Tuning an antibody Fv against CHCHD7

The target was human coiled-coil-helix-coiled-coil-helix domain-containing protein 7 (CHCHD7): MPSVTQRLRDPDINPCLSESDASTRCLDENNYDRERCSTYFLRYKNCRRFWNSIVMQRRKNGVKPFMPTAAERDEILRAVGNMPY

The starting Fv had these heavy and light variable domains: VH: EVQLVESGAEVKKPGSSVKVSCKASGGTFSDYAISWVRQAPGQGPEWMGLIIPIFGKAKYAPKFQGRVTITADDFAGTVYMELSSLRSEDTAMYYCAREDWEKYYYMDVWGKGTTVTVSS VL: QSVLTQPPSVSAAPGQKVTISCSGSSSNIGNNYVSWYQQLPGTAPKLLIYDNNKRPSGIPDRFSGSKSGTSATLGITGLQTGDEANYYCGTWDRKLSAGVVFGGGTKLTVL

Backbone model:
């Protein structure tokens, strides 16, 4: 099985990779002042909330894989129109 | 409800390394940061560092930078702390403690601790 | 040498009140939230106070916290023999070592 680190970096498994990277970059650049990074953390949380809602809909409808692939997520975001996170 | 359990007590020789695990009963660490705190006999607590498991991101206290490594396996719900180049001054009780990863620096759940003894 | 300074001990009779001080600087207490921990003999620390003055569920209101400038204070009223413990303040320090710092502890004796 791929390592935890490999799974976290896989864009087909982790829909919020860029938001996670932005959050950790903010922490590094601000000496772990978490209050200065709250906008990035919120964006990460909204990303997770959005894709979790999509996973819930796909589970309900029997659509697999439950987490859309990176290509499927691009299509979903395009259809939404405005970035939901 | 939530309990943190450290791995068992260890006796080590100077110059060796120790790796202590911390596991959450009934859950994962996805919403939390995990700190490692040690306490030498008769002394106050000393923060060693933390990890934010969902990011795989660790921060270390400067005193331990270069000797401590904190890692996580959030699939297994386990955090690890490895301290290398052990000395007698590293004899202490070692705790893992949980905190909210995006807010403030208070530890709402503590493990019971595990003793690491460094002697020749 | 602790970054945060606490008196090494305090004592009072059952039913009385004590305060425990914690002195720091602008890089820690002055601009960050303070927490307080109780450590009963032979046990792990337990959170008593967070965000300067808030109590987690299960902590009685005879425990209180406050902060002014670069100092924090833990207040304990209605002292009981079961309150004999070590008490630690903790906070974030934003200076060079950015991270969690603790006080050296205060031993409370109930006489």
């Amino acid at each position: 099985m791929p390592s935890v680190t490999q799974r976290l970096r896989d864009p087909d498994i982790n829909p919020c990779l860029s938001e996670s990277d932005a959050s950790t970059r903010c922490l590094d650049e601000n000496n772990y002042d978490r209050e200065r990074c709250s906008t990035y953390f919120l964006r990460y949380k909204n990303c997770r909330r959005f894709w979790n809602s999509i996973v819930m809909q796909r589970r309900k409808n029997g659509v697999k894989p439950f987490m859309p692939t990176a290509a499927e997520r691009d299509e979903i975001l395009r259809a939404v129109g405005n970035m939901p996170y | 409800e939530v309990q943190l359990v450290e791995s068992g007590a260890e006796v080590k020789k100077p110059g060796s390394s120790v790796k202590v695990s911390c596991k959450a009963s009934g859950g994962t660490f996805s919403d939390y940061a995990i700190s490692w705190v040690r306490q030498a006999p008769g002394q106050g607590p000393e923060w060693m560092g933390l990890i934010i498991p969902i990011f795989g991101k660790a921060k270390y206290a400067p005193k331990f930078q270069g000797r401590v490594t904190i890692t996580a396996d959030d699939f297994a719900g386990t955090v690890y702390m490895e301290l290398s180049s052990l000395r007698s001054e590293d004899t202490a009780m070692y705790y893992c403690a949980r905190e909210d990863w995006e807010k403030y620096y208070y530890m709402d759940v503590w493990g019971k601790g595990t003793t690491v003894t460094v002697s020749s | 040498q602790s970054v945060l300074t606490q008196p090494p001990s305090v004592s009072a009779a059952p039913g009385q009140k004590v305060t425990i001080s914690c002195s720091g600087s602008s890089s820690n207490i002055g601009n960050n939230y303070v927490s307080w921990y109780q450590q009963l003999p032979g046990t792990a620390p337990k959170l008593l106070i967070y965000d300067n003055n808030k109590r987690p569920s299960g902590i009685p209101d005879r425990f209180s916290g406050s902060k002014s400038g670069t100092s924090a204070t833990l207040g304990i009223t209605g002292l009981q023999t079961g309150d004999e413990a070590n008490y630690y303040c903790g906070t974030w320090d934003r200076k060079l070592s950015a991270g969690v710092v603790f006080g050296g502890g205060t031993k409370l004796t109930v006489l």

Numbering is sequential along each chain, with no antibody scheme applied. Antibody residues are labelled heavy or light, and all others belong to the target. The structures and binding effects described here came from computation, not measurement.

The site centred on two helices and the loop between them. Heavy Phe55 in CDR-H2 lay across Ser20, Ser23, Thr24, Phe41 and Tyr44, while CDR-H3 reached Arg34, Phe41 and Lys45. Tyr32, in the target's loop, met both CDR-H2 and light Trp92, and light Arg94 paired with Asp33 and Glu35.

1. The first step put valine in place of heavy Trp101, tryptophan in place of heavy Lys103 and tyrosine in place of light Trp92. With these substitutions, the Fv was predicted to bind far worse than the start. No reliable complex emerged, so there were no new contacts to inspect. Heavy Trp101 had rested on Phe41 and light Trp92 on Tyr32, so shrinking both plausibly removed important aromatic packing, though the bulk at heavy 103 may also have hurt. The starting design stayed.

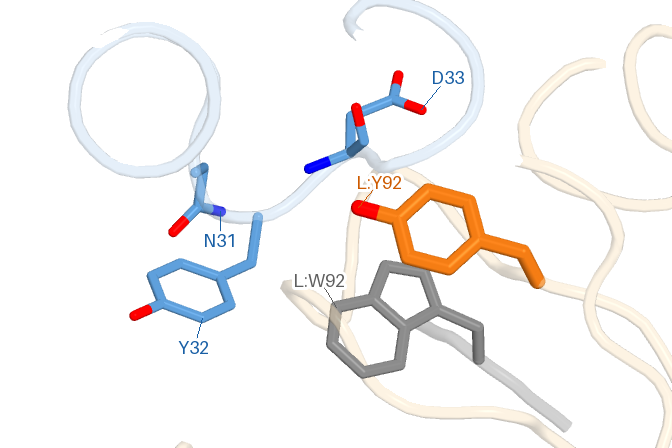
Tyrosine in place of light Trp92 near target Asn31, Tyr32 and Asp33, with the old side chain gray, the new one orange and the target blue. Here and below, any dashes link polar atoms that lie close in one sampled model; the description keeps to bonds found in a majority of the models.

2. Next came threonine in place of heavy Lys57, aspartate in place of heavy Glu102 and serine in place of light Lys95. Predicted binding moved upward. Heavy Thr57 gave up a salt bridge to Asp28 but hydrogen-bonded to Tyr32, and heavy Asp102 kept the Lys45 salt bridge on a shorter side chain. Light Ser95 made a backbone hydrogen bond to Asn31, which the lysine had only grazed. Heavy Trp101 also reached Tyr44, suggesting a closer fit. No single substitution could be credited, and all three were carried forward.

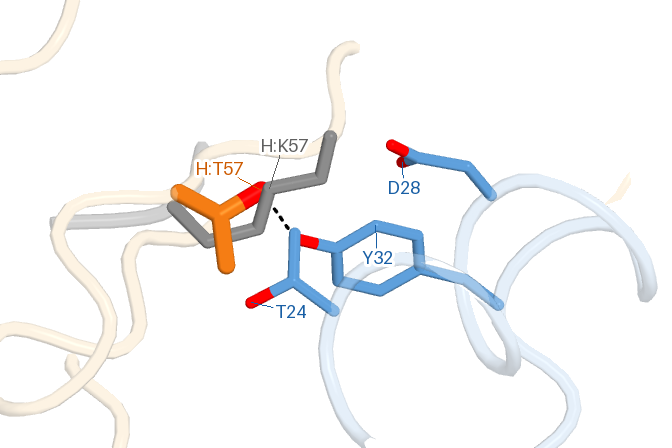
Threonine in place of heavy Lys57, with target Thr24, Asp28 and Tyr32.

3. Glutamate in place of heavy Ser30 was paired with serine in place of heavy Asp102. This variant was modelled to associate slightly less readily than the best design so far. The CDR-H1 glutamate formed a new salt bridge to Arg48, while the serine reduced the Lys45 salt bridge to a hydrogen bond. Exposed ion pairs often barely repay the cost of shedding water, which may explain why the new one brought no net gain. Neither substitution was kept.

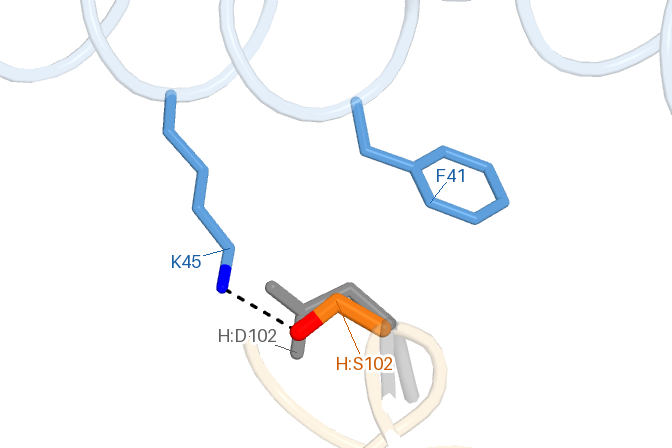
Serine in place of heavy Asp102, with target Phe41 and Lys45.

4. This step tried lysine in place of heavy Gly56, alanine in place of heavy Asp102 and glycine in place of light Ala98. The computed verdict was reduced binding. Heavy Ala102 still touched Phe41 but offered Lys45 no polar partner. Light Gly98 lost most of the contact with Asn31, light Ser95 lost its bond there, and heavy Lys56 only brushed Leu8. Any of these changes could have contributed, and the set was dropped.

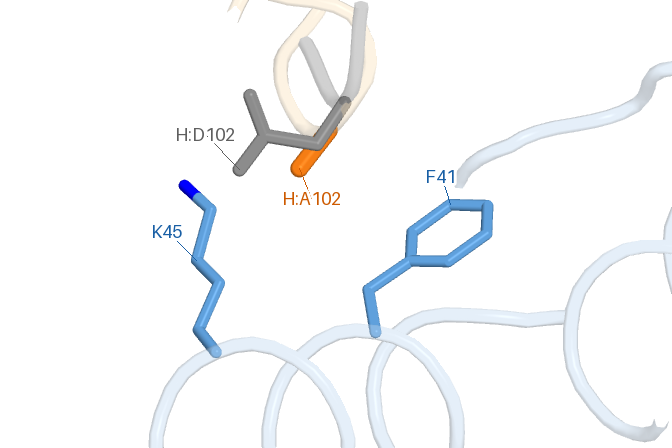
Alanine in place of heavy Asp102, with target Phe41 and Lys45.

5. Serine in place of heavy Asp102 came with proline in place of heavy Lys103 and lysine in place of light Asn31. The predicted outcome was a large loss of affinity. Heavy 102 left Phe41 and Lys45, and both heavy 101 and heavy 103 lost their backbone hydrogen bonds to Arg34. The proline lay against Glu35, while light 31 remained off the interface. Proline restricts the backbone and lacks an amide hydrogen, so a distorted CDR-H3 seemed the likeliest cause. Nothing was retained.

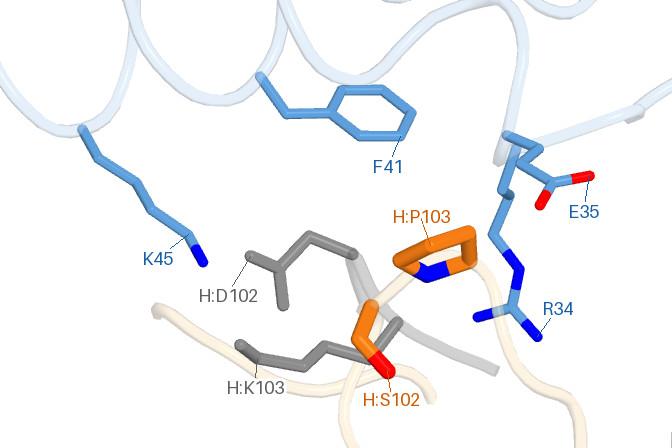
Serine in place of heavy Asp102 and proline in place of heavy Lys103, with target Arg34, Glu35, Phe41 and Lys45.

6. Tyrosine in place of light Ser97 was tested alone. Judged against the best design so far, it conferred essentially no change in predicted binding. Neither side chain made lasting contact from this CDR-L3 position, so the ring apparently had nothing to grip. Serine stayed.

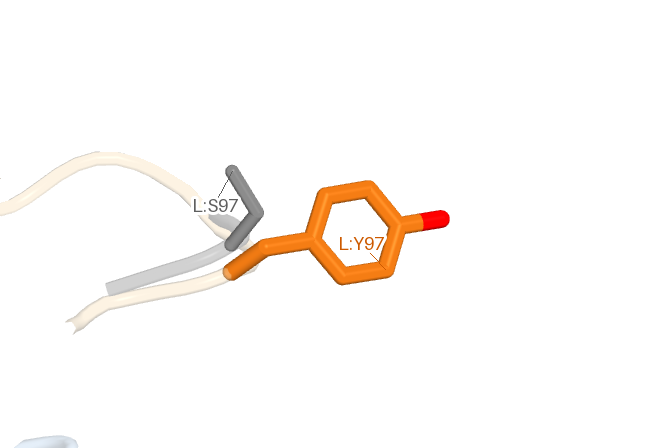
Tyrosine in place of light Ser97, with no target residue near enough to draw.

7. Lysine in place of heavy Thr57 restored the starting residue. With it, the Fv was expected to bind about equally well. The Asp28 salt bridge returned, along with packing against Tyr32, but heavy Lys59 and heavy Asp100 lost hydrogen bonds to Asn31 and Arg34, respectively. The even trade suggested that threonine had not driven the gain in step 2. The reversion was not adopted.

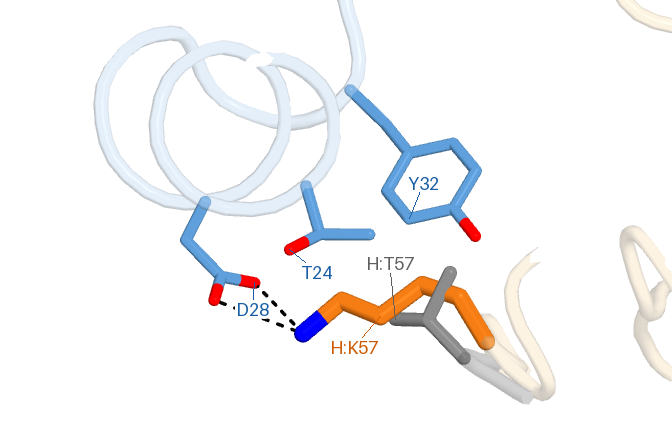
Lysine in place of heavy Thr57, with target Thr24, Asp28 and Tyr32.

8. Aspartate in place of heavy Glu99 shortened a CDR-H3 side chain by one methylene. The predicted direction was slightly upward. The salt bridge to Arg34 survived, although the glutamate's packing against that arginine disappeared. A shorter acid has less flexibility to lose on binding, which could account for the small benefit. This became the best design so far.

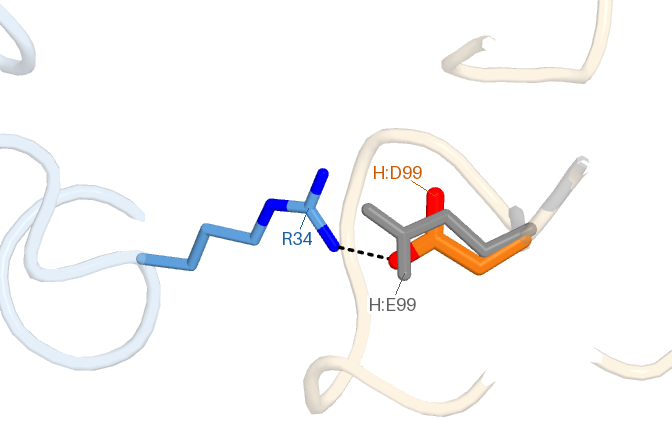
Aspartate in place of heavy Glu99, with target Arg34.

9. Tryptophan in place of heavy Tyr104 was combined with histidine in place of light Asn32. The variant was predicted to associate about as readily as the best design so far. Tryptophan still lay against Glu35 but lacked the tyrosine's hydrogen bond, and light 32 stayed clear of the target. Light Arg94 lost its salt bridges to Asp33 and Glu35, so either they mattered little or new packing of heavy Phe55 against Leu27 compensated. Both substitutions were set aside.

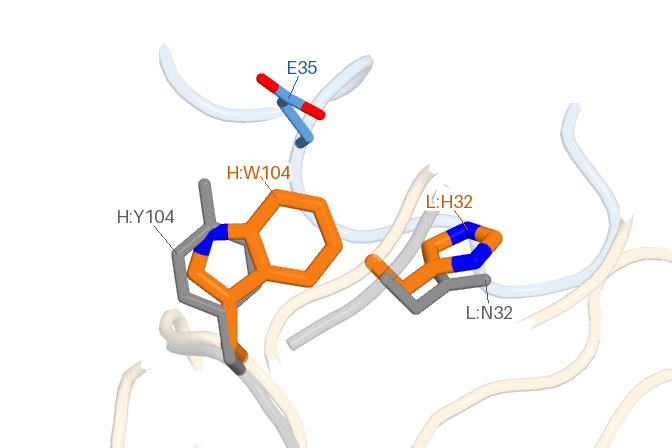
Tryptophan in place of heavy Tyr104 and histidine in place of light Asn32, with target Glu35.

10. Serine in place of heavy Asp102 was then tried by itself. The verdict was essentially unchanged predicted binding. Serine kept the Phe41 contact and hydrogen-bonded to Lys45, so a negative charge seemed unnecessary here. That pointed to the accompanying substitutions as the trouble in steps 3 and 5, although those designs still had heavy Glu99. Aspartate remained.

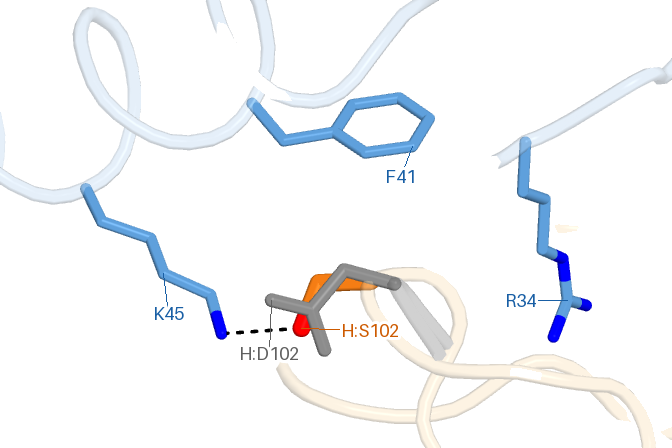
Serine in place of heavy Asp102, with target Arg34, Phe41 and Lys45.

11. This step introduced tryptophan in place of heavy Asp99, leucine in place of heavy Asp102 and tyrosine in place of light Trp92. The prediction was a large loss of affinity. The Fv could not be placed reliably on the target. Hydrophobic side chains had replaced the acidic partners of Arg34 and Lys45, and the ring that met Tyr32 had shrunk. Light Tyr92 had also featured in step 1, making it suspect but unproven. All three were discarded.

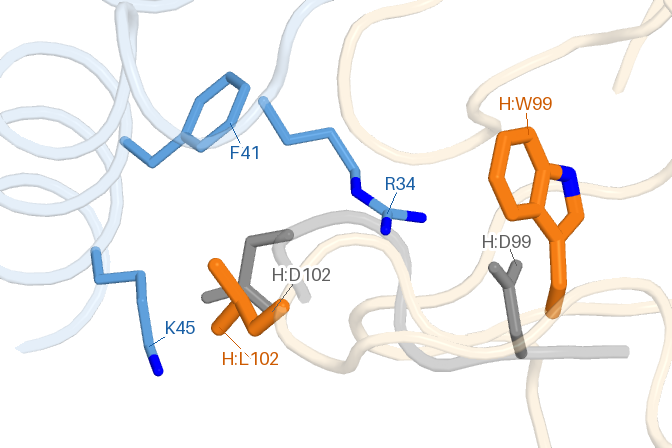
Leucine in place of heavy Asp102 and tryptophan in place of heavy Asp99, with target Arg34, Phe41 and Lys45.

12. Glutamine in place of heavy Pro62, in the framework, accompanied tryptophan in place of heavy Tyr104. Against the best design so far, the pair conferred slightly diminished computed binding. The Glu35 hydrogen bond went again, and heavy Ile54 left Tyr44, although heavy Asp74 gained a salt bridge to Arg7. Neither residue at heavy 62 engaged the target. Since the tryptophan had been tolerated in step 9, an indirect effect of removing the proline was possible. The pair was not kept.

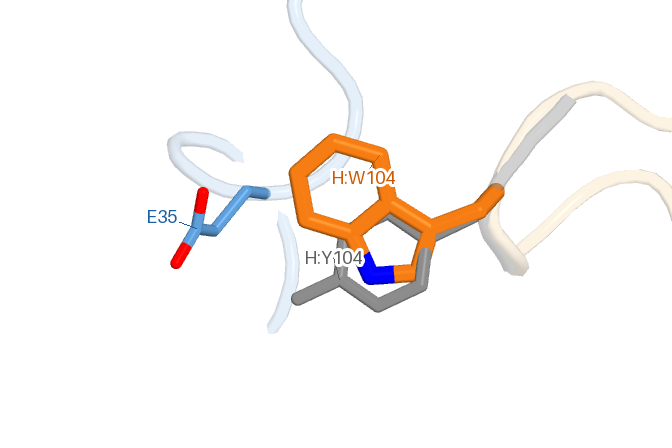
Tryptophan in place of heavy Tyr104, with target Glu35.

13. Lysine in place of heavy Thr57 and serine in place of heavy Asp102 were joined by phenylalanine in place of heavy Met107. With all three, the Fv was predicted to bind slightly better. The lysine regained Asp28, the serine hydrogen-bonded to Lys45, and heavy Phe55 recovered its contact with Thr24. Heavy 107 made no lasting target contact before or after. The first two substitutions had each been neutral alone, so the phenylalanine may have supported CDR-H3 from within, or the combination may have mattered. All three were carried forward.

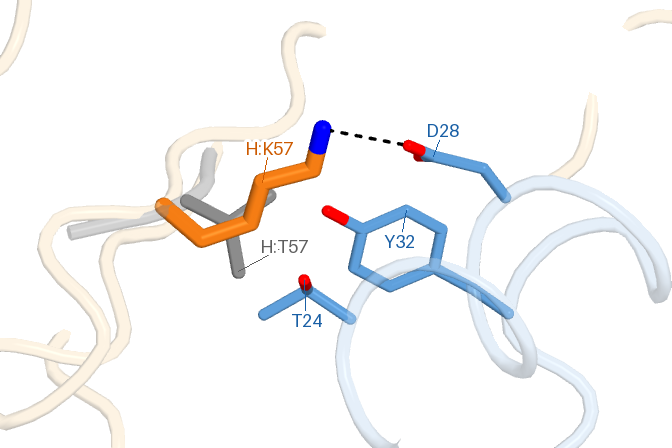
Lysine in place of heavy Thr57, with target Thr24, Asp28 and Tyr32.

14. Tyrosine in place of heavy Asp99 was tested alone. Predicted binding went sharply downward. The salt bridge to Arg34 vanished, the tyrosine found no stable target partner, and the Fv shifted. Heavy Asp100 lost its backbone bond to Arg34, and heavy Lys57 parted from Asp28. Lost charge, added bulk or both could have been responsible, consistent with step 11. Aspartate was retained.

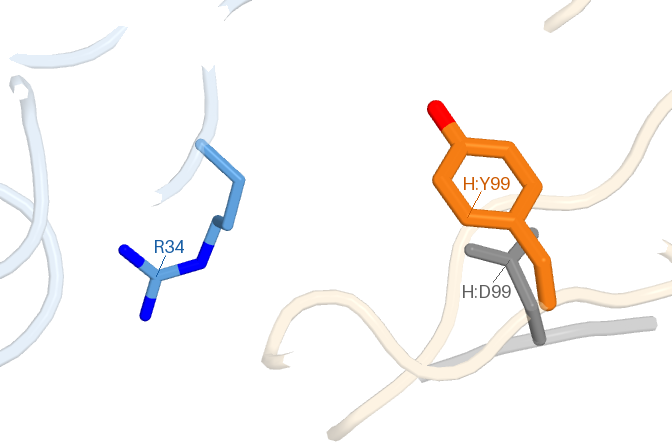
Tyrosine in place of heavy Asp99, with target Arg34.

The best design overall came from step 13: VH: EVQLVESGAEVKKPGSSVKVSCKASGGTFSDYAISWVRQAPGQGPEWMGLIIPIFGKAKYAPKFQGRVTITADDFAGTVYMELSSLRSEDTAMYYCARDDWSKYYYFDVWGKGTTVTVSS VL: QSVLTQPPSVSAAPGQKVTISCSGSSSNIGNNYVSWYQQLPGTAPKLLIYDNNKRPSGIPDRFSGSKSGTSATLGITGLQTGDEANYYCGTWDRSLSAGVVFGGGTKLTVL

It differed from the start by aspartate in place of heavy Glu99, serine in place of heavy Glu102, phenylalanine in place of heavy Met107 and serine in place of light Lys95. Its interface was modelled with confidence, and its predicted binding was far better than the start's.

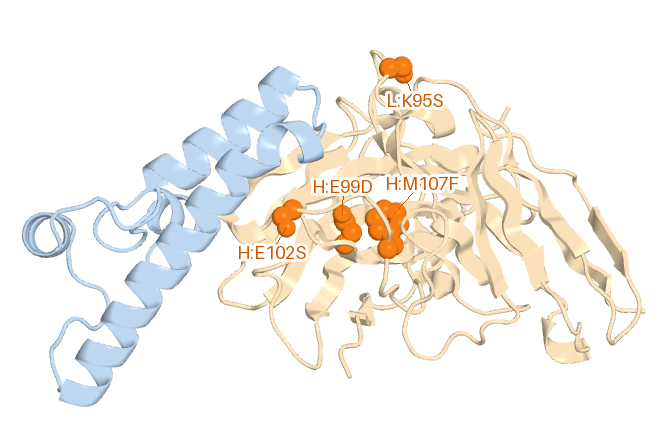
The final complex, with the target pale blue, the Fv pale orange and side chains that differ from the start as orange spheres.

For this target, the predictions favored a CDR-H3 built around Arg34, with an acid at heavy 99, preferably aspartate, and backbone hydrogen bonds from heavy 100, 101 and 103. Heavy 102 suited a small polar residue, serine or aspartate, that touched Phe41 and bonded to Lys45. Heavy 57 accepted lysine or threonine, and serine at light 95 fitted beside Asn31. Heavy Phe55 and heavy Trp101 covered the helices and light Trp92 met Tyr32, though none of these aromatics was tested individually. The predictions argued against a bulky aromatic at heavy 99 and, less certainly because they came in combinations, against proline at heavy 103 or shrinking the interface tryptophans.